Scientist: The target is the DUF7674 domain-containing protein from Dehalogenimonas etheniformans. The structures and the binding changes discussed here are all computed by a prediction model; nothing is measured in a laboratory.
Target sequence: MTYSEVISNFLISFPEFIEKAKLEETWWNPEKGDEPLLGVFFEDVVFPQMLESIKNKQNPELVKRLFEYFEDLIKAPVPFIREELRTSIMEAFGNDKIILRKARDLMGPESIKLSHEAEKSLGRE
Starting binder sequence: NEKIRKKREMIAKQQRELEELEGQLEAAEAAGASHTLIQLLAHLVKRTTRRIAVSKEELDELIEEARAAS

Backbone model:
Amino acid sequence: MTYSEVISNFLISFPEFIEKAKLEETWWNPEKGDEPLLGVFFEDVVFPQMLESIKNKQNPELVKRLFEYFEDLIKAPVPFIREELRTSIMEAFGNDKIILRKARDLMGPESIKLSHEAEKSLGRE
Amino acid sequence: NEKIRKKREMIAKQQRELEELEGQLEAAEAAGASHTLIQLLAHLVKRTTRRIAVSKEELDELIEEARAAS
Repeated sequence: MTYSEVISNFLISFPEFIEKAKLEETWWNPEKGDEPLLGVFFEDVVFPQMLESIKNKQNPELVKRLFEYFEDLIKAPVPFIREELRTSIMEAFGNDKIILRKARDLMGPESIKLSHEAEKSLGRE
Repeated sequence: NEKIRKKREMIAKQQRELEELEGQLEAAEAAGASHTLIQLLAHLVKRTTRRIAVSKEELDELIEEARAAS
């Protein structure tokens, strides 16, 4: 499974992100032969919506589906996905302790483990 | 205080990493490197800058806790 396939599969599952992904396409351009930047996609396209939804208590079903999707991605036997999620989504939630606590209430068990790994790797816990 | 010392060491390491990444980004821009490489380096610079900012906030909290305990 390639970085491009991960992004494409995500956009099939969450088509509401297609317009934002197009605005950010300078980091993702398969026509130039460049490898897409999965961590940038997660951090710049996906995470801001999750953060806004948690802060404003909006779109709870979308946020629930996103956390369930990430739980399944972490379980996949593709190690680069796990590491990209650790250094993008999980690290970004940890930048604010109040947000992190709220996000962890929505995480499955594998996501919670990965969140703790991110925090430990950064000396936050 | 050991927690304060360890946090300062982490910040110093993160600052050295940031300087290296900034140098790599500048060199890549000067060399006309691919758009993807420049975007990756710019992303890593931004991420490391945020890591330093969070680490400094945590250091300030540790220092305040130590002062309140005295």

Scientist: The first step is Thr36Asn/Arg47Asn/Glu61Phe, all on the binder's second helix. Thr36 packs against target Leu37, Arg47 lies along target Glu91, and Glu61 makes only slight contact with target Lys97. How do these mutations alter the interaction?

Colleague: The interaction is predicted to be strongly diminished, so the working design stays as it is. The model can't place this variant reliably, so there are no new contacts to read. Losing the positive charge beside Glu91 and the negative one near Lys97 may both hurt, but the three changes can't be separated.

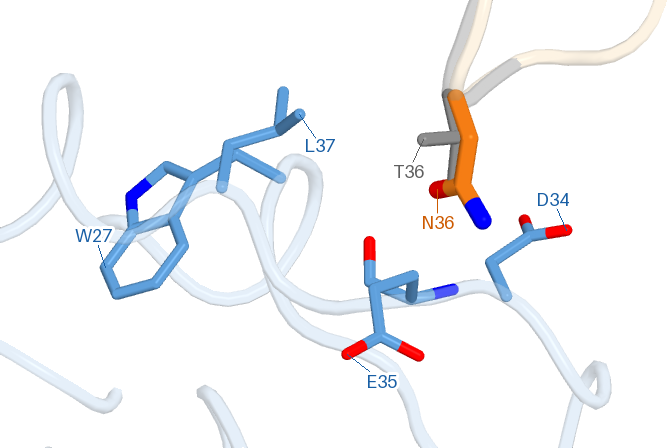
Close-up of Thr36Asn laid onto the earlier design's pose, with the old side chain in gray, the new one in orange and target residues Trp27, Asp34, Glu35 and Leu37 in blue. Only one of the repeated predictions is pictured each time, with dashes for its possible hydrogen bonds; only those that persist from model to model count as bonds in the text.

Scientist: Now Glu61Asp alone, at that same slight contact with target Lys97. Is it favourable or unfavourable for binding?

Colleague: Neither; it's predicted to be about neutral, and it isn't adopted. Asp61 has no lasting contact with the target. Aspartate keeps the negative charge on a shorter side chain, and there was little contact to lose, which probably explains the small effect.

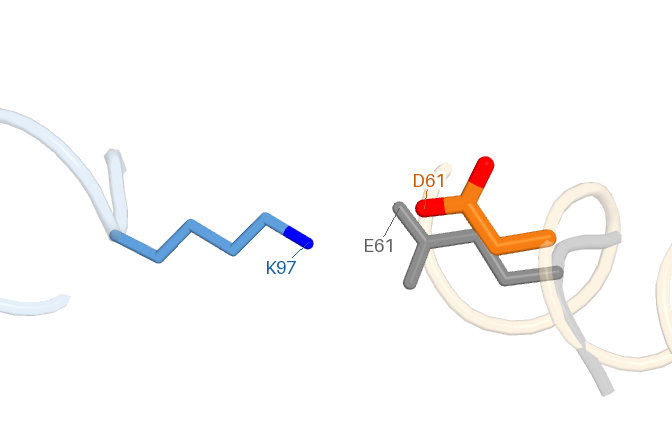
Close-up of Glu61Asp, with target residue Lys97.

Scientist: The next step is Met10Phe/Arg47Ser/Arg50Ser. Met10, on the first helix, packs on target Leu122. On the second helix, Arg47 packs on target Glu91 and Arg50 forms a salt bridge with target Glu43. Is this combination bad news for binding?

Colleague: Yes, very bad news, according to the prediction. The working design is unchanged. No trustworthy pose emerges, so the new side chains can't be assigned contacts. Two positive charges facing acidic target residues disappear together, a likely contributor, though the share of each mutation is unknown.

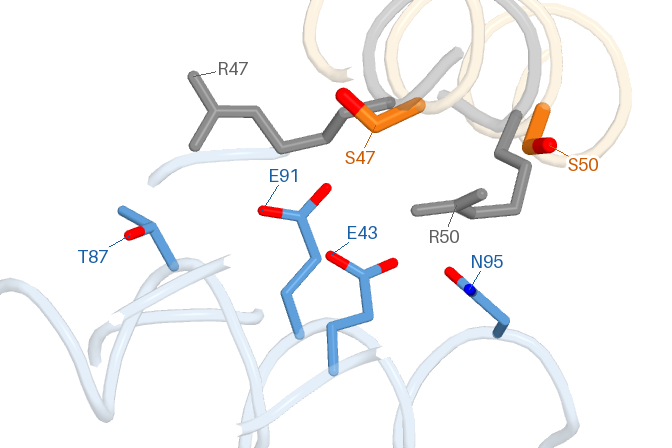
Close-up of Arg47Ser and Arg50Ser laid onto the earlier design's pose, with target residues Glu43, Thr87, Glu91 and Asn95.

Scientist: Arg51Glu is a single mutation in the middle of the second helix. Arg51 packs on target Glu91 and Leu122 and also forms a salt bridge with Glu91. How would you rate the change?

Colleague: Harmful, most likely, and by a large margin in the predictions. It's not carried forward. The variant's placement is too uncertain to give contacts, but the charge argument is simple: glutamate would put a negative charge where the target already has one, probably turning attraction into repulsion.

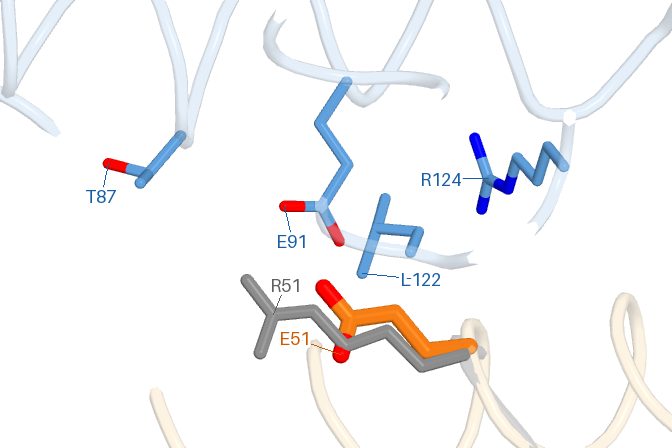
Close-up of Arg51Glu laid onto the earlier design's pose, with target residues Thr87, Glu91, Leu122 and Arg124.

Scientist: Glu58Lys reverses a charge further along the same helix, where Glu58 lightly touches target Lys97 and Arg124. Might this variant be expected to bind more poorly?

Colleague: Yes, much poorer binding is expected, and the working design stays put. Again the model gives no dependable position for the new side chain. Both target neighbours are positively charged, so a lysine here probably repels them, even though the original contact was slight.

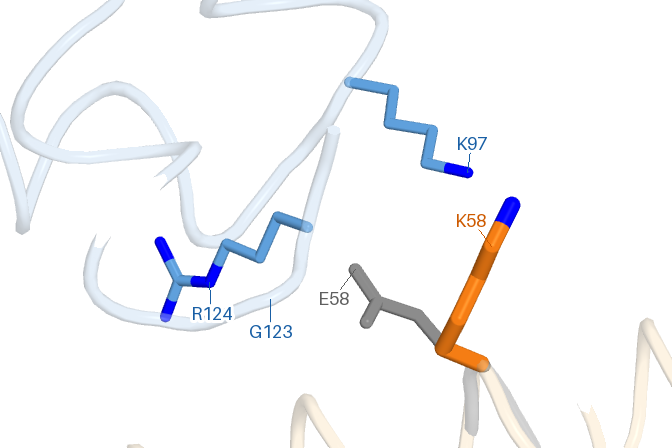
Close-up of Glu58Lys laid onto the earlier design's pose, with target residues Lys97, Gly123 and Arg124.

Scientist: Back on the first helix, Met10 packs on target Leu122. True or false: Met10Leu would boost the binder's affinity for the target?

Colleague: False; predicted affinity stays about level, and methionine is kept. Leu10 makes only light contact with target Leu122 and Gly123. Both side chains are nonpolar and similar in size, which may be why the swap costs so little.

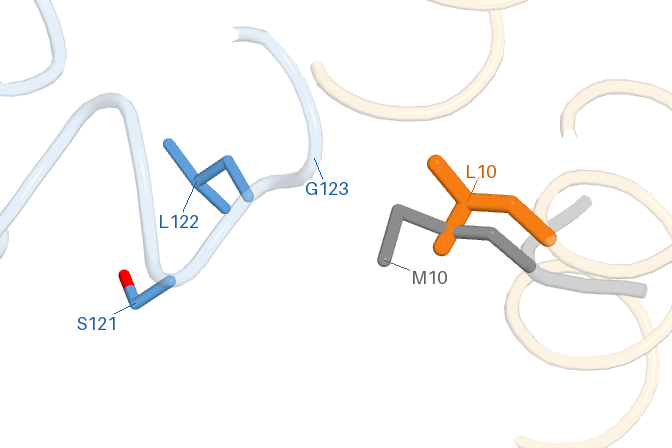
Close-up of Met10Leu, with target residues Ser121, Leu122 and Gly123.

Scientist: Thr49Ile is on the second helix, at a position with no lasting target contact. How does it alter the interaction?

Colleague: The interaction is predicted to be enhanced, so Ile49 joins the working design. It doesn't touch the target either, so the contacts don't explain the gain.

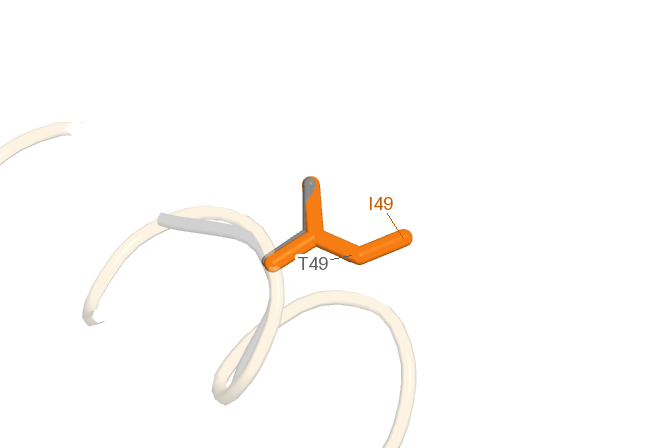
Close-up of Thr49Ile, with no target residue close enough to be drawn.

Scientist: With Ile49 in place, the next mutation is Gln39Lys, near the start of the second helix. Gln39 packs on target Thr26. Favourable or unfavourable?

Colleague: Favourable, by prediction, and Lys39 is carried forward. It packs on target Trp27 and Leu37 instead. The long hydrocarbon part of lysine probably covers these nonpolar side chains well. The gain comes despite the loss of a salt bridge elsewhere, between binder Lys46 and target Asp44.

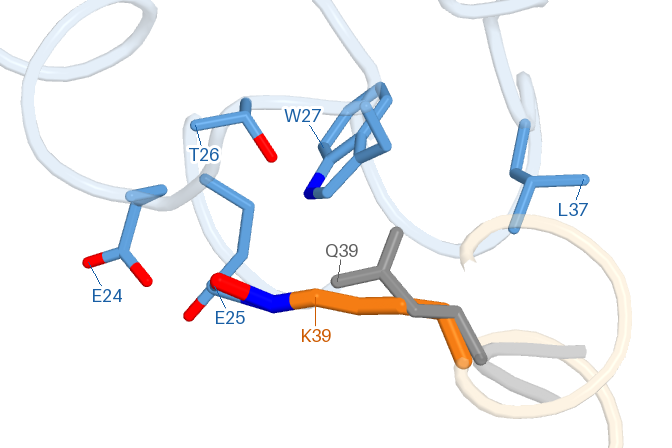
Close-up of Gln39Lys, with target residues Glu24, Glu25, Thr26, Trp27 and Leu37.

Scientist: Arg51 comes up again, this time as Arg51Met. The arginine still packs on target Glu91 and Leu122 and pairs with Glu91. Is methionine bad news for binding?

Colleague: Yes, it's predicted to be very bad news, and Arg51 remains. The variant has no pose reliable enough to describe. Methionine could in principle suit Leu122, but it has no charge to pair with Glu91, and that loss is the likelier reason.

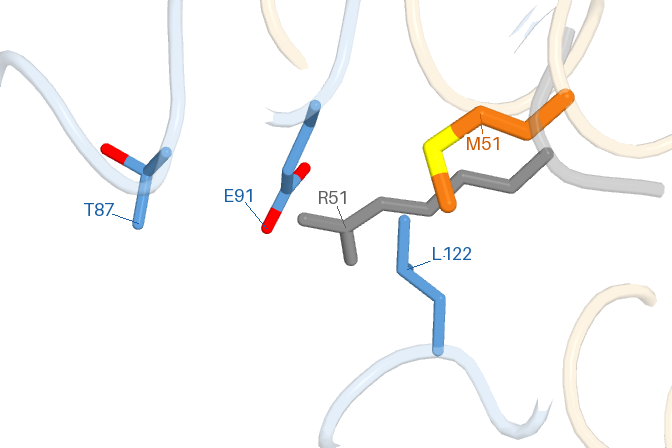
Close-up of Arg51Met, with target residues Thr87, Glu91 and Leu122.

Scientist: The next step is Lys7Glu/Arg51Glu/Glu58Gly. Lys7, on the first helix, hydrogen-bonds to the backbone of target Gly123. Arg51 has the contacts just described, and Glu58 packs on target Arg124. How do you rate the set?

Colleague: Harmful, most likely, with a large predicted loss. None of the three is adopted, and the model can't settle on a pose. Arg51Glu was already severely damaging alone, so it's probably involved here. What the other two add can't be told.

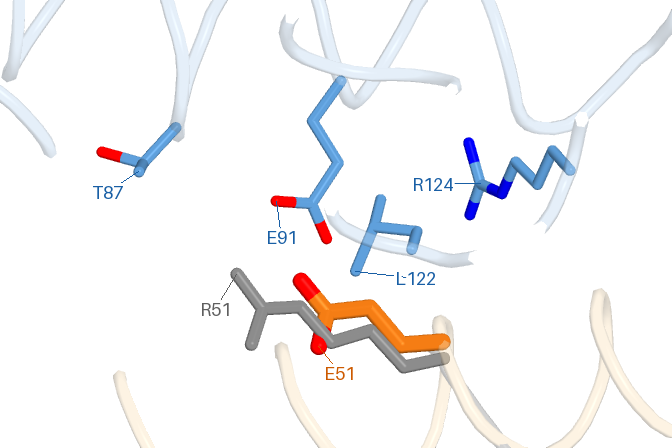
Close-up of Arg51Glu laid onto the earlier design's pose, with target residues Thr87, Glu91, Leu122 and Arg124.

Scientist: Met10Ile replaces the methionine that packs on target Leu122. Might this variant bind more poorly?

Colleague: No; predicted binding is about the same, and Met10 stays. Ile10 packs on target Gly123 instead. Elsewhere, Lys46 regains its salt bridge with target Asp44 while Glu58 loses its packing on target Arg124. As with leucine, another nonpolar side chain seems tolerable here.

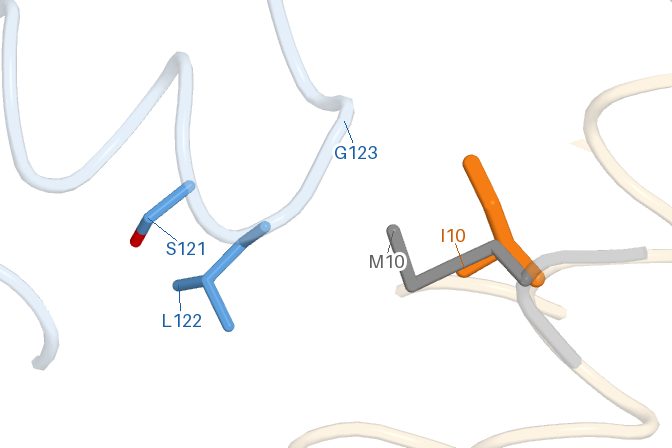
Close-up of Met10Ile, with target residues Ser121, Leu122 and Gly123.

Scientist: Arg50 forms a salt bridge with target Glu43 and packs on target Asn95. True or false: Arg50His would boost affinity?

Colleague: False; predicted affinity goes down sharply, and arginine is retained. His50 holds no lasting target contact. Histidine is shorter and mostly uncharged at neutral pH, so it's probably a poor partner for Glu43. A regained salt bridge between Lys46 and target Asp44 doesn't make up for the loss.

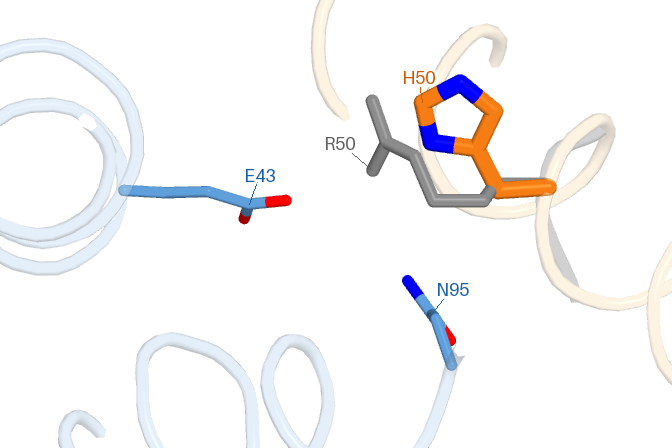
Close-up of Arg50His, with target residues Glu43 and Asn95.

Scientist: Arg8Glu/Thr48Gln/Glu57Gly changes one residue on the first helix and two on the second. None has a lasting target contact. How does the set alter the interaction?

Colleague: The interaction is predicted to be enhanced, and all three mutations enter the working design. The new residues don't touch the target either, so the contacts offer no explanation, and nothing shows which mutation matters.

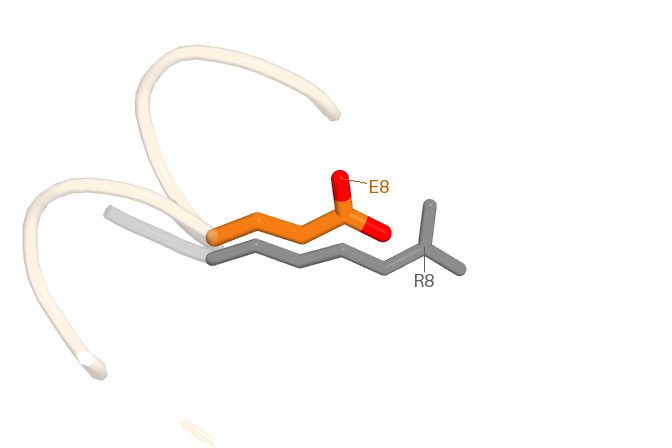
Close-up of Arg8Glu, with no target residue close enough to be drawn.

Scientist: On that updated design, the next step is Lys7Leu/Gln14Arg/Leu40Glu. Lys7 hydrogen-bonds to the backbone of target Gly123, Gln14 brushes target Leu122, and Leu40 packs on target Leu37. Favourable or unfavourable?

Colleague: Unfavourable, with a large predicted loss, so the working design doesn't change. There's no confident placement to inspect. A charged glutamate facing nonpolar Leu37 is a plausible problem, but this combination can't prove it.

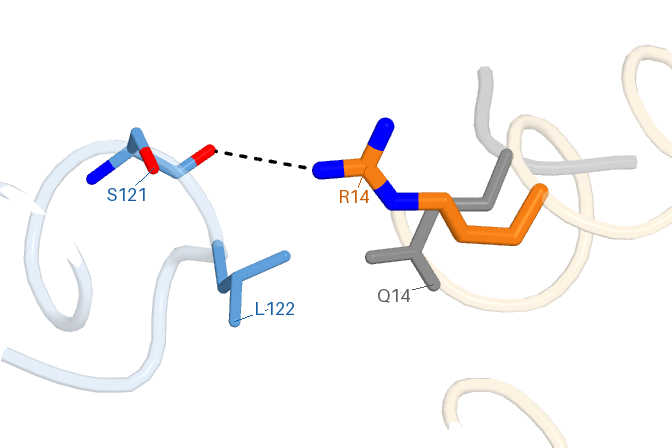
Close-up of Gln14Arg, with target residues Ser121 and Leu122.

Scientist: Leu40Ile tests that position alone, where leucine packs on target Leu37. Is it bad news?

Colleague: Yes, it's predicted to be bad news, though less severe than the previous set. Leu40 stays. Ile40 still packs on Leu37, so the contact list doesn't explain the loss. The different shape of isoleucine may fit less well.

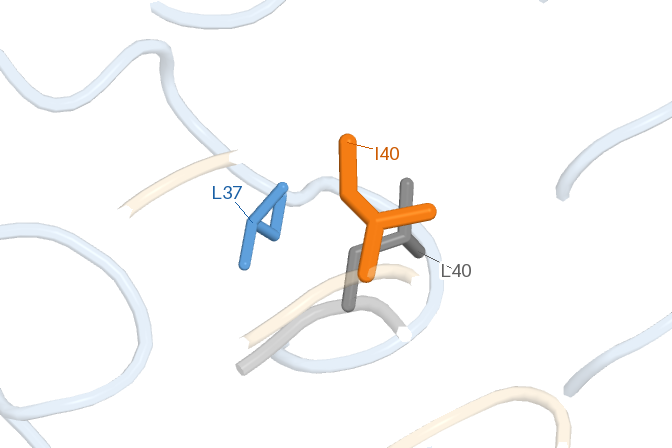
Close-up of Leu40Ile, with target residue Leu37.

Scientist: Arg51Tyr puts an aromatic ring where arginine packs on target Glu91 and Leu122 and pairs with Glu91. How do you rate it?

Colleague: Harmful, most likely, again with a large predicted loss, and it's not adopted. The model can't place Tyr51 with any certainty. Like methionine, tyrosine lacks the positive charge that Glu91 appears to need.

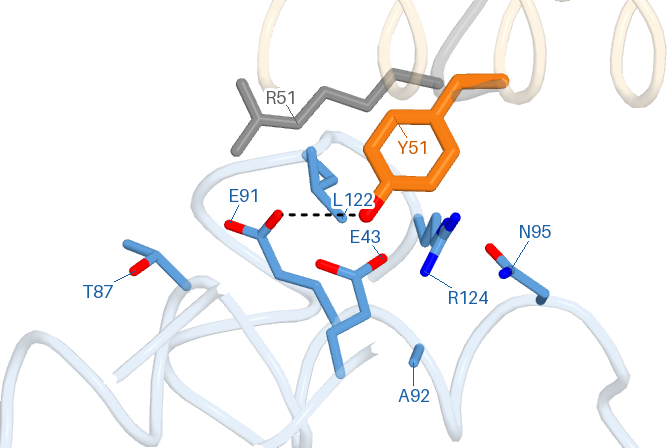
Close-up of Arg51Tyr, with target residues Glu43, Thr87, Glu91, Ala92, Asn95, Leu122 and Arg124.

Scientist: Gln14Ala trims the first-helix residue that lightly touches target Leu122. Might it bind more poorly?

Colleague: Yes, poorer binding is expected, and Gln14 is kept. Ala14 has no lasting target contact, probably because its side chain is too short. Met10 gains packing on target Gly123, but that doesn't rescue the variant. The lost contact was so slight that it may not be the whole story.

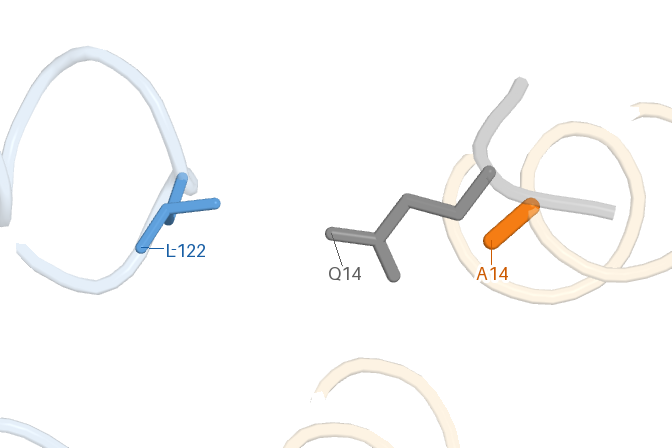
Close-up of Gln14Ala, with target residue Leu122.

Scientist: Arg47 hydrogen-bonds to the backbone of target Thr87 and packs on target Glu91. True or false: Arg47Val would boost affinity?

Colleague: False; predicted affinity goes down, and the arginine stays. Val47 only grazes target Glu43 and Glu91. Valine is short and nonpolar, so it can't replace the hydrogen bond or offer a charge to the acidic neighbours.

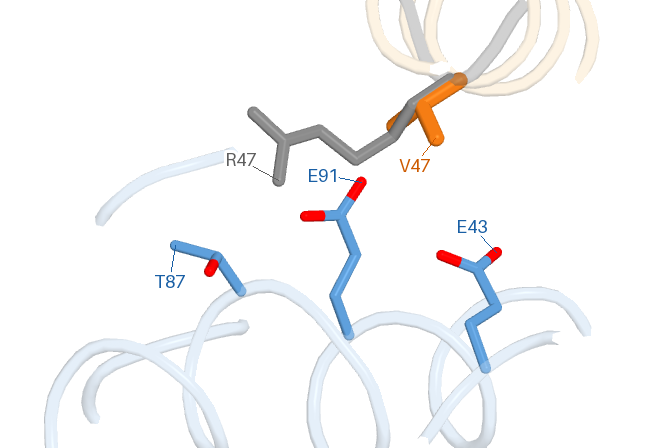
Close-up of Arg47Val, with target residues Glu43, Thr87 and Glu91.

Scientist: Arg50Ser replaces the arginine that pairs with target Glu43 and packs on target Asn95. How does it alter the interaction?

Colleague: The interaction is predicted to be diminished, and Arg50 remains. Ser50 keeps only a faint contact with Asn95. Serine is small and uncharged, so losing the Glu43 salt bridge is the likely cost. Nearby, Val54 gains packing on target Arg124, while Met10 loses its packing on target Leu122.

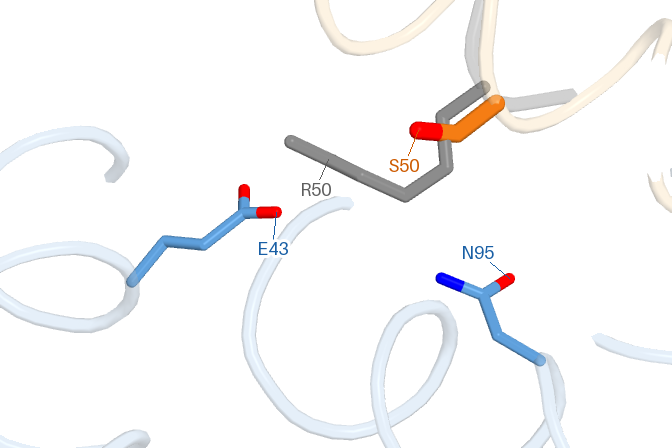
Close-up of Arg50Ser, with target residues Glu43 and Asn95.

Scientist: Which design comes out best overall?

Colleague: The one carrying Arg8Glu, Gln39Lys, Thr48Gln, Thr49Ile and Glu57Gly. It's predicted to bind far better than the start, with a confidently modelled interface.
Final binder sequence: NEKIRKKEEMIAKQQRELEELEGQLEAAEAAGASHTLIKLLAHLVKRQIRRIAVSKGELDELIEEARAAS

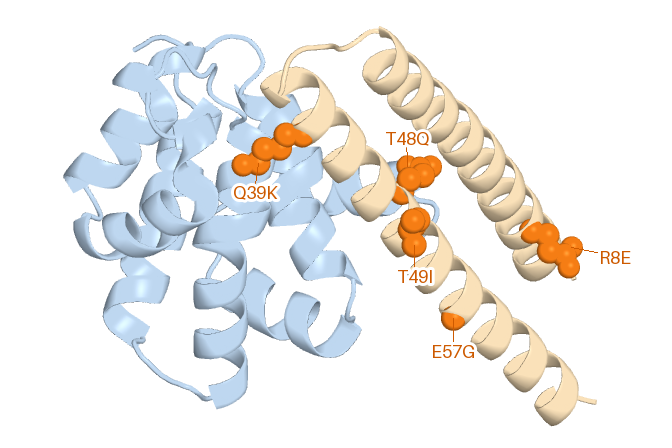
The whole final complex, with the target in pale blue, the binder in pale orange and the side chains that differ from the start as orange spheres.

Scientist: So what does this target want from a binder?

Colleague: Above all, the predictions favor positive charge along the middle of the second helix, facing the target's acidic residues. Arg51, against Glu91 and Leu122, is the strictest position: glutamate, methionine and tyrosine each cause a large predicted loss. Arg50 should stay to pair with Glu43, and Arg47 to reach the Thr87 backbone and Glu91. Short or uncharged replacements do worse at both.

Near the start of that helix, a nonpolar surface suits Leu40 against Leu37, and even isoleucine is predicted to be worse. Lys39 suits Trp27 and Leu37, and in the final model it also hydrogen-bonds to the Glu24 backbone. Toward the other end the charges reverse: Glu58 and Glu61 sit near Arg124 and Lys97, so a positive charge at 58 is best avoided, while aspartate at 61 seems tolerable.

On the first helix, position 10 accepts methionine, leucine or isoleucine about equally, and Gln14 is better kept than cut to alanine. Lys7 bonds to the Gly123 backbone and Thr36 packs on Leu37, but both were changed only in combinations, so their individual importance is open.

Finally, Thr49Ile and the Arg8Glu/Thr48Gln/Glu57Gly set are predicted to help without touching the target. Positions away from the interface are worth exploring too, even when the contacts can't say why.